# Side-chain changes in a nanobody against an AsnC-family regulator

An arginine on a β-strand was the most distinctive residue of this site, offering a binder both a positive charge and a long aliphatic stem to lean on. It belonged to the target, an AsnC-family transcriptional regulator from Rhodobacterales. All structures and binding outcomes here were computed, and none was measured.

Target sequence: MSTCVFIQIRCRPGTTYRVAEEIALREIHSELYSTSGNFDLLMKLYIPKGEDVGVYINDHLLDIDGIERSLTTMTFKVF

Starting nanobody: EVQLVESGGGVVQPGRSLRLSCAASGFTFSDAPMHWVRQAPGKGLEWIGNIFLSGRTNYNPSLKSLVTISRDDSTNTLYLQMNSLRAEDTAIYYCAKAKDGIWVYAAPDYLDYWGKGTLVTVSS

This is the structural model for those sequences.
Amino acid sequence: MSTCVFIQIRCRPGTTYRVAEEIALREIHSELYSTSGNFDLLMKLYIPKGEDVGVYINDHLLDIDGIERSLTTMTFKVF
Amino acid sequence: EVQLVESGGGVVQPGRSLRLSCAASGFTFSDAPMHWVRQAPGKGLEWIGNIFLSGRTNYNPSLKSLVTISRDDSTNTLYLQMNSLRAEDTAIYYCAKAKDGIWVYAAPDYLDYWGKGTLVTVSS
Repeated sequence: MSTCVFIQIRCRPGTTYRVAEEIALREIHSELYSTSGNFDLLMKLYIPKGEDVGVYINDHLLDIDGIERSLTTMTFKVF
Repeated sequence: EVQLVESGGGVVQPGRSLRLSCAASGFTFSDAPMHWVRQAPGKGLEWIGNIFLSGRTNYNPSLKSLVTISRDDSTNTLYLQMNSLRAEDTAIYYCAKAKDGIWVYAAPDYLDYWGKGTLVTVSS
């Protein structure tokens, strides 16, 4: 069971700022960055205890217009 | 050892339906999101969709009206129902999963475990 995840998001060309703005309006992230490479955004967020990670992401993120691909990495320990 | 074995492929006529199966072993199937991906001759990978632990699904928007993904955790089996098949649906169909702790949406290049695939040929 993980409470902290990192999500890399690839957006349709021209939509990255709109996607980032919508994420901000939903107030679900702790950190959000634009990035270089194969993805456009990197988001850190905490999944509420007892929530299924995949369901939470589906319900709160994947319906945002402009998201083409995403990759979620769970974390287990902070050092 | 993760093993994924697809079945149900073959030659079908246009307009027909087909259900593919994927038998899974070597991991806790009920804990894993599962994916279907296809590759038409001479083309790249095309993500079809996934299904989460809860049974929730995501589909490639271009295929959404044509496919349904389901799972049976009691038999460790993933299914792909395809309807109204067309010649352009001719492809090798794969089931796949990512490593534990990785959740993938529409990015088949990040899936780590693949079956051998099952060929579906749609022709009259």

Numbering runs sequentially along each chain, without an antibody scheme. In the starting model, CDR3 lay along the target strand, with binder G101, W103 and Y105 hydrogen-bonded, backbone to backbone, to target M74, T72 and S70. Binder A106, A107 and D109 gathered around the arginine, target R69, while CDR2 met a neighbouring helix. Each variant was made from the working design, meaning the best so far.

## I102->Y/W103->Q

The prediction for this CDR3 pair was that binding went sharply down. Binder I102 had rested on target T73, and W103 had spanned helix and strand, touching target V53, G54, T72 and M74. The variant could not be placed reliably. Losing the indole's broad surface was a plausible cause, but the mutations were not separated.

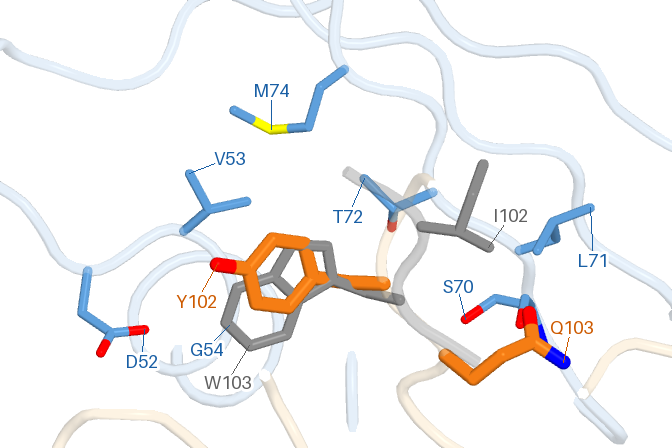
I102->Y/W103->Q near target V53, G54, T72 and M74, with old side chains gray, new ones orange and target residues blue. Dashes in these pictures mark polar contacts in a single prediction; a bond that most other predictions lack is treated as absent in the text.

## V104->N

Predicted binding seemed far weaker than for the working design. Binder V104 had only grazed target S70 and L71, and the variant had no trustworthy pose, so contacts explained little. Valine favours an extended backbone and may have braced CDR3 better than asparagine could.

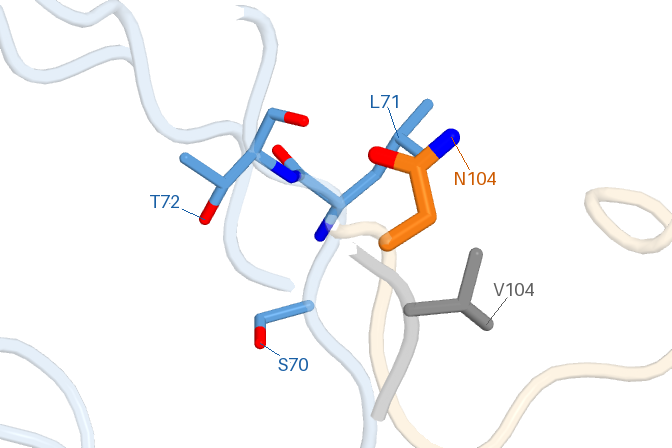
V104->N, laid onto the earlier pose, beside target S70, L71 and T72.

## N58->G/Y105->D

According to the model, these mutations likely diminished binding greatly. Binder N58 in CDR2 had hydrogen-bonded to the target's own N58, while binder Y105 lay against target L62, E68 and R69. No dependable complex emerged. Either removing the amide or putting a carboxylate near leucine and glutamate could have been responsible.

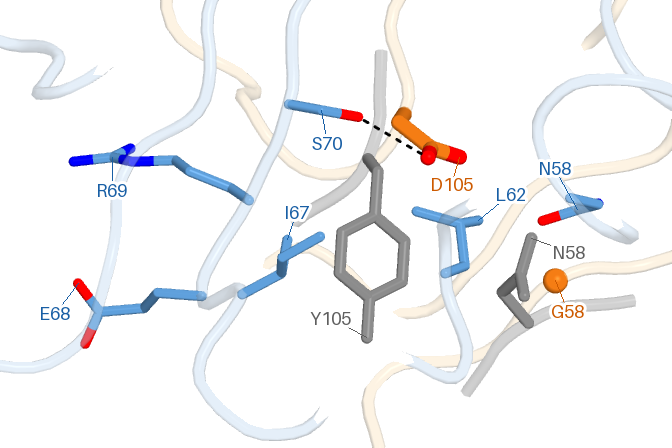
N58->G/Y105->D with target N58, L62, E68 and R69.

## A106->D

The predicted binding outlook was negative. Binder A106 had nestled against target R69 and hydrogen-bonded to it through the backbone. An acid might seem a natural partner for arginine, but target E68 lay next door and may have repelled it. The new geometry remained uncertain.

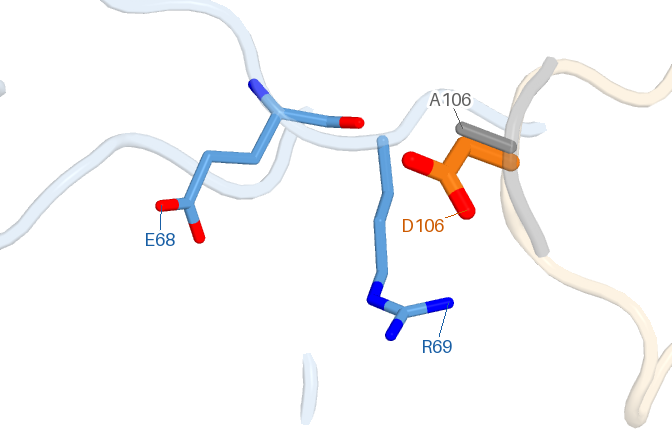
A106->D beside target E68 and R69.

## A106->Y

With tyrosine here, the nanobody was expected to bind much less tightly. The alanine's contact with target R69 gave way to no clear arrangement. Taken with the aspartate result, this suggested little room for a larger side chain.

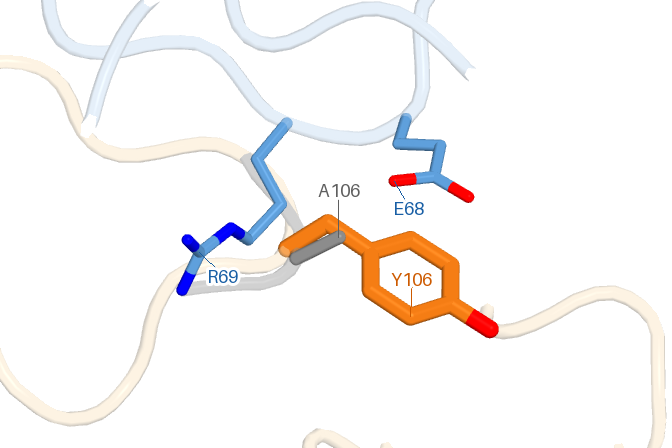
A106->Y beside target E68 and R69.

## Y105->T/A107->E

One would have expected this variant to bind far more weakly than the working design. Both original binder residues had touched target R69, and the model could not settle their replacements. Threonine may have been too small or polar to cover target L62, although the added glutamate could also have hurt.

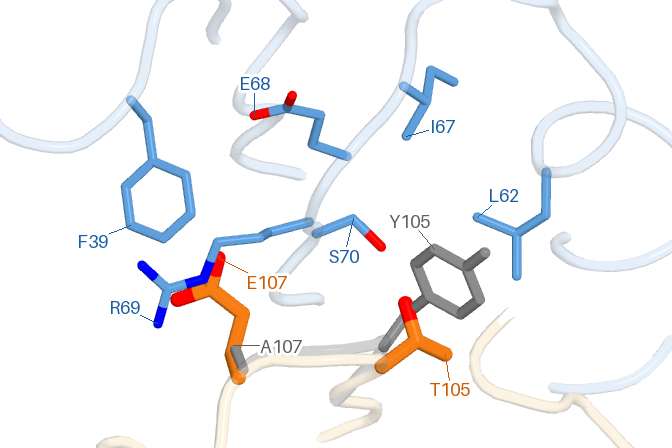
Y105->T/A107->E, laid onto the earlier pose, with target F39, L62, E68 and R69.

## F52->N/G101->W

The computed call was that binding went down. Binder F52 in CDR2 had covered target G54 and N58 on the helix, and binder G101 had paired with target M74. Without a reliable pose, lost aromatic packing and crowding by the new tryptophan were both possible explanations.

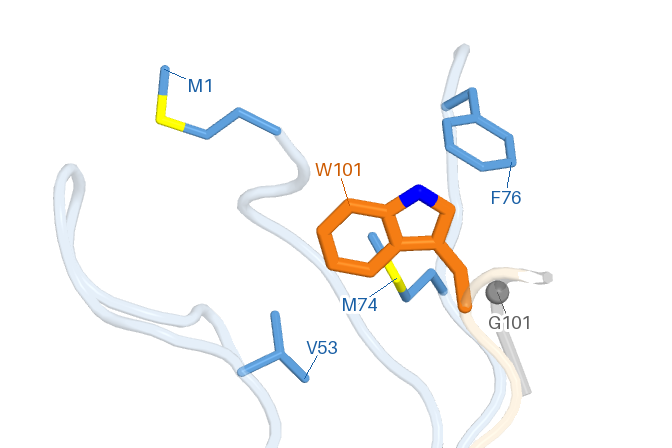
G101->W, laid onto the earlier pose, near target V53, M74 and F76.

## A106->G/D109->E

Modelled binding seemed stronger than for the working design. Binder G106 kept the backbone hydrogen bond to target R69 while giving up alanine's packing, and binder E109 preserved the salt bridge to it. Glycine's flexibility or glutamate's longer reach may have eased the fit around the arginine. Both mutations were carried forward.

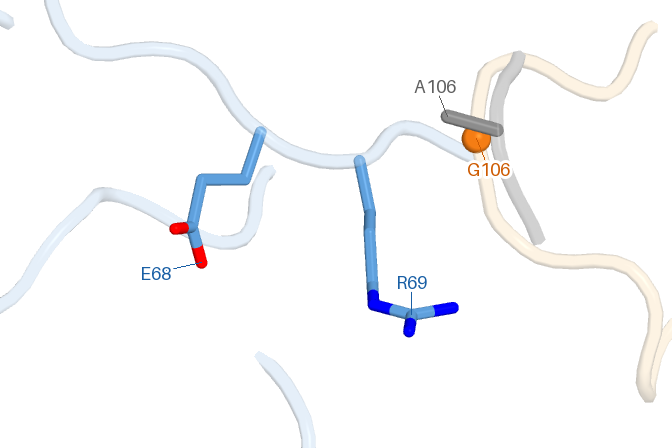
A106->G beside target E68 and R69.

## F52->R/Y110->N

The model indicated that this pair likely weakened binding severely. Binder F52 had lain on the target helix, and Y110 in CDR3 against target F39 and L71. Polar replacements presumably stripped hydrophobic cover from both patches, but no credible pose showed which mattered more.

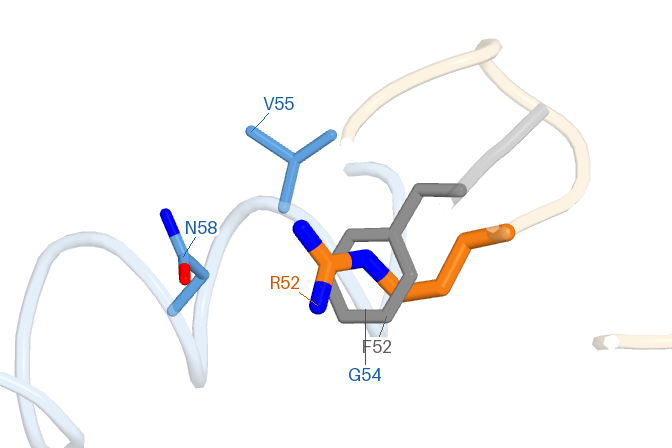
F52->R near target G54, V55 and N58.

## R56->V/W103->F

The computed outlook for binding was unfavourable. Binder R56 in CDR2 had formed a salt bridge with target D59, whereas valine merely brushed target N58. Binder F103 retained the tryptophan's packing partners and backbone bond. The lost charge pair was the visible difference, though the smaller ring may have contributed.

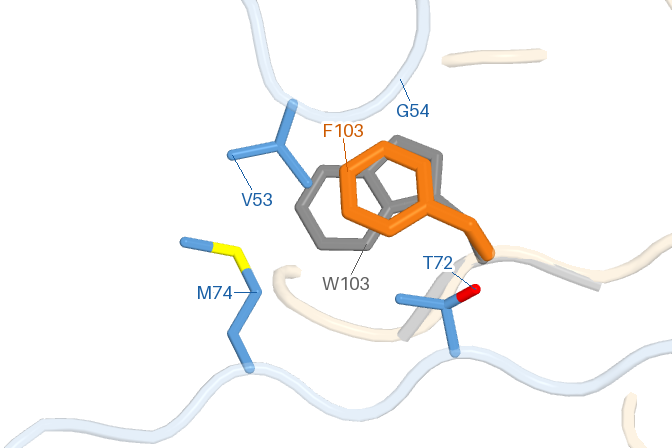
W103->F against target V53, G54, T72 and M74.

## V104->P

With proline, the nanobody was expected to bind far less tightly. Valine's glancing contact with target S70 and L71 was replaced by no convincing pose. Proline restricts the backbone and lacks an amide hydrogen, so it probably distorted the strand pairing of binder W103 and Y105 on either side.

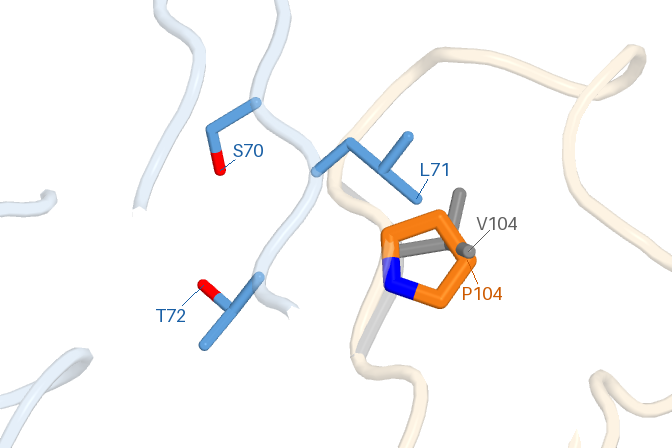
V104->P, laid onto the earlier pose, beside target S70, L71 and T72.

## L53->A

One would have expected this variant to bind much more tightly, and it became the working design. Binder L53 in CDR2 had scarcely reached target D52, and alanine made no persistent contact. Neighbouring binder F52, however, gained packing against target L62. The benefit was probably indirect, with less bulk letting CDR2 settle against the target.

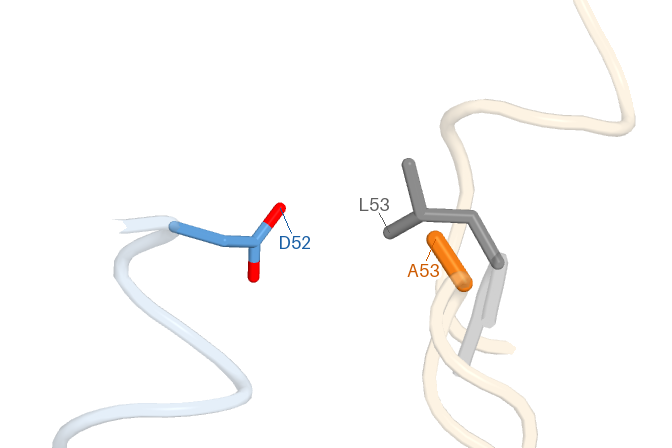
L53->A near target D52.

## W103->K

The prediction here was a steep drop in binding. Binder W103 had covered target V53, T72 and M74, and the lysine variant found no well-defined position. This single mutation showed that the side chain mattered, presumably because a flexible, charged group poorly suited that largely nonpolar patch.

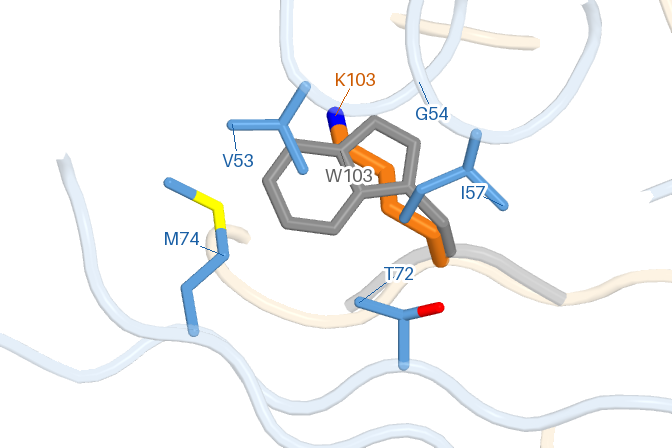
W103->K among target V53, I57, T72 and M74.

## Y105->W

Predicted binding strength seemed far below that of the working design. Yet binder W105 kept the tyrosine's contacts with target L62, I67, E68 and R69, and its backbone bond to S70. Binder F52 meanwhile traded target L62 for V55. The larger ring may have shifted the nanobody, but the contacts did not explain so large a loss.

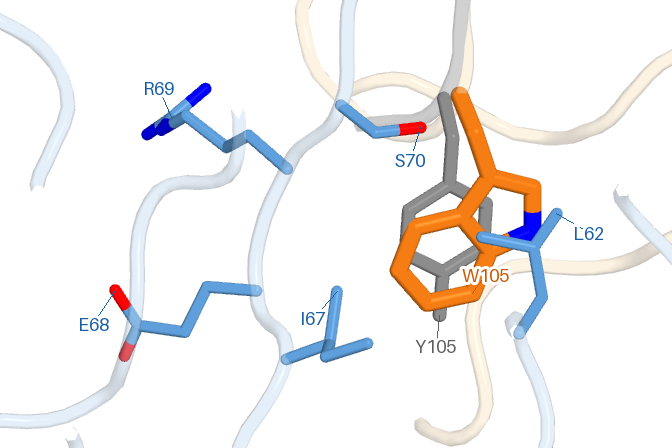
Y105->W against target L62, I67, E68 and R69.

## F52->L

By the model's account, leucine likely had little effect on binding, and the working design kept F52. Binder L52 still covered target G54 and N58 but no longer reached L62. An aliphatic side chain apparently served this helix face about as well as a phenyl ring.

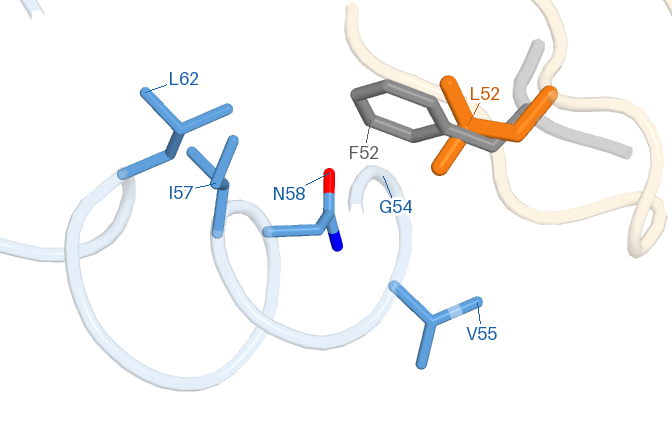
F52->L near target G54, N58 and L62.

## F52->W

The predicted binding outlook was positive, and W52 joined the working design. It stayed against target G54 and, in place of packing with N58 and L62, hydrogen-bonded to the G54 backbone and to target N58. Binder Y105 lost contact with target I67. The indole probably helped by combining a flat surface with a donor that phenylalanine and leucine lack.

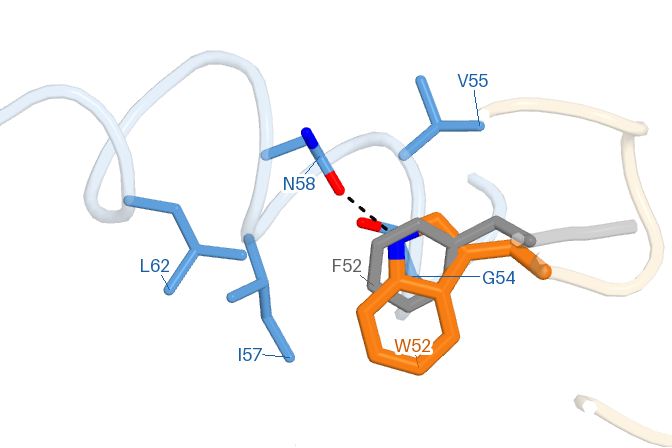
F52->W near target G54, N58 and L62.

## Y105->I

With isoleucine, the nanobody was expected to bind about as tightly, and Y105 was retained. Binder I105 kept the contact with target L62 and the backbone bond to S70 but let go of E68 and R69, while binder W103 gained target I57. Moderate hydrophobic bulk therefore seemed sufficient here.

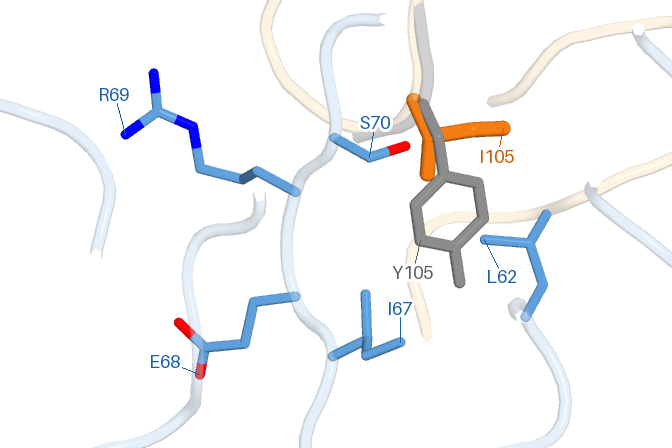
Y105->I beside target L62, E68, R69 and S70.

## W103->F/A107->D

One would have expected weaker binding from this pair, which was not kept. Binder F103 held the tryptophan's contacts and added target G54. Binder D107 stayed against target R69 and formed a salt bridge, but binder E109 lost its own, suggesting that the acids competed. In CDR2, W52 lost its bond to target G54 and packed against target N58, which binder R56 no longer did. Neither mutation could be blamed alone.

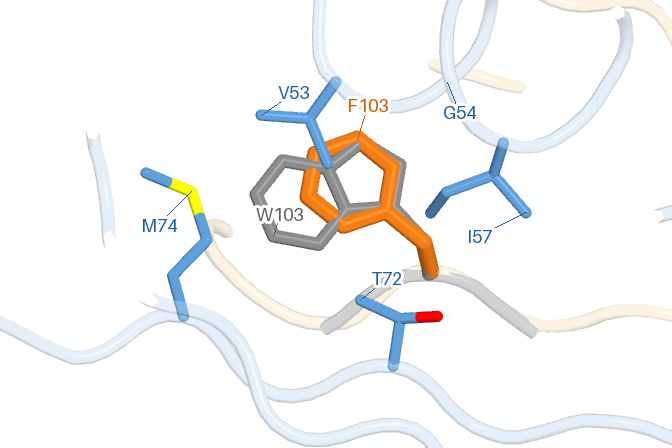
W103->F among target V53, G54, T72 and M74.

## The resulting design

The best design overall carried F52->W/L53->A/A106->G/D109->E. Its interface was confidently modelled, and its predicted binding was far better than that of the start.

Final sequence: EVQLVESGGGVVQPGRSLRLSCAASGFTFSDAPMHWVRQAPGKGLEWIGNIWASGRTNYNPSLKSLVTISRDDSTNTLYLQMNSLRAEDTAIYYCAKAKDGIWVYGAPEYLDYWGKGTLVTVSS

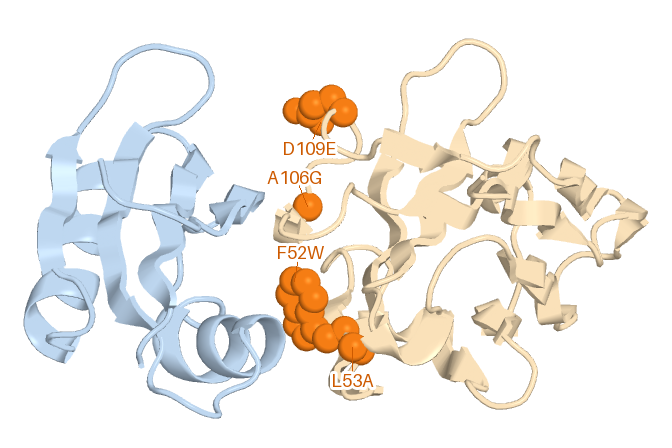
The whole final complex, with the target pale blue, the binder pale orange and side chains that differ from the start as orange spheres.

## What this target wants from a binder

The predictions favoured a CDR3 paired with the target strand through the backbones of binder positions 101, 103 and 105. That stretch did best with tryptophan at 103, valine at 104, and tyrosine or isoleucine at 105 against target L62. Around target R69, they preferred binder G106 together with E109, while binder Y110 covered target F39 and L71. On the helix side, they favoured a hydrophobic residue at binder position 52, ideally tryptophan with its hydrogen-bond donor, a small one at 53, and R56 facing target D59.

The single changes they disfavoured in the binder were lysine at 103, asparagine or proline at 104, tryptophan at 105, and aspartate or tyrosine at 106. Polar replacements at 52, 105 or 110, phenylalanine at 103 and an acid at 107 also fared poorly, though these were only seen alongside other mutations.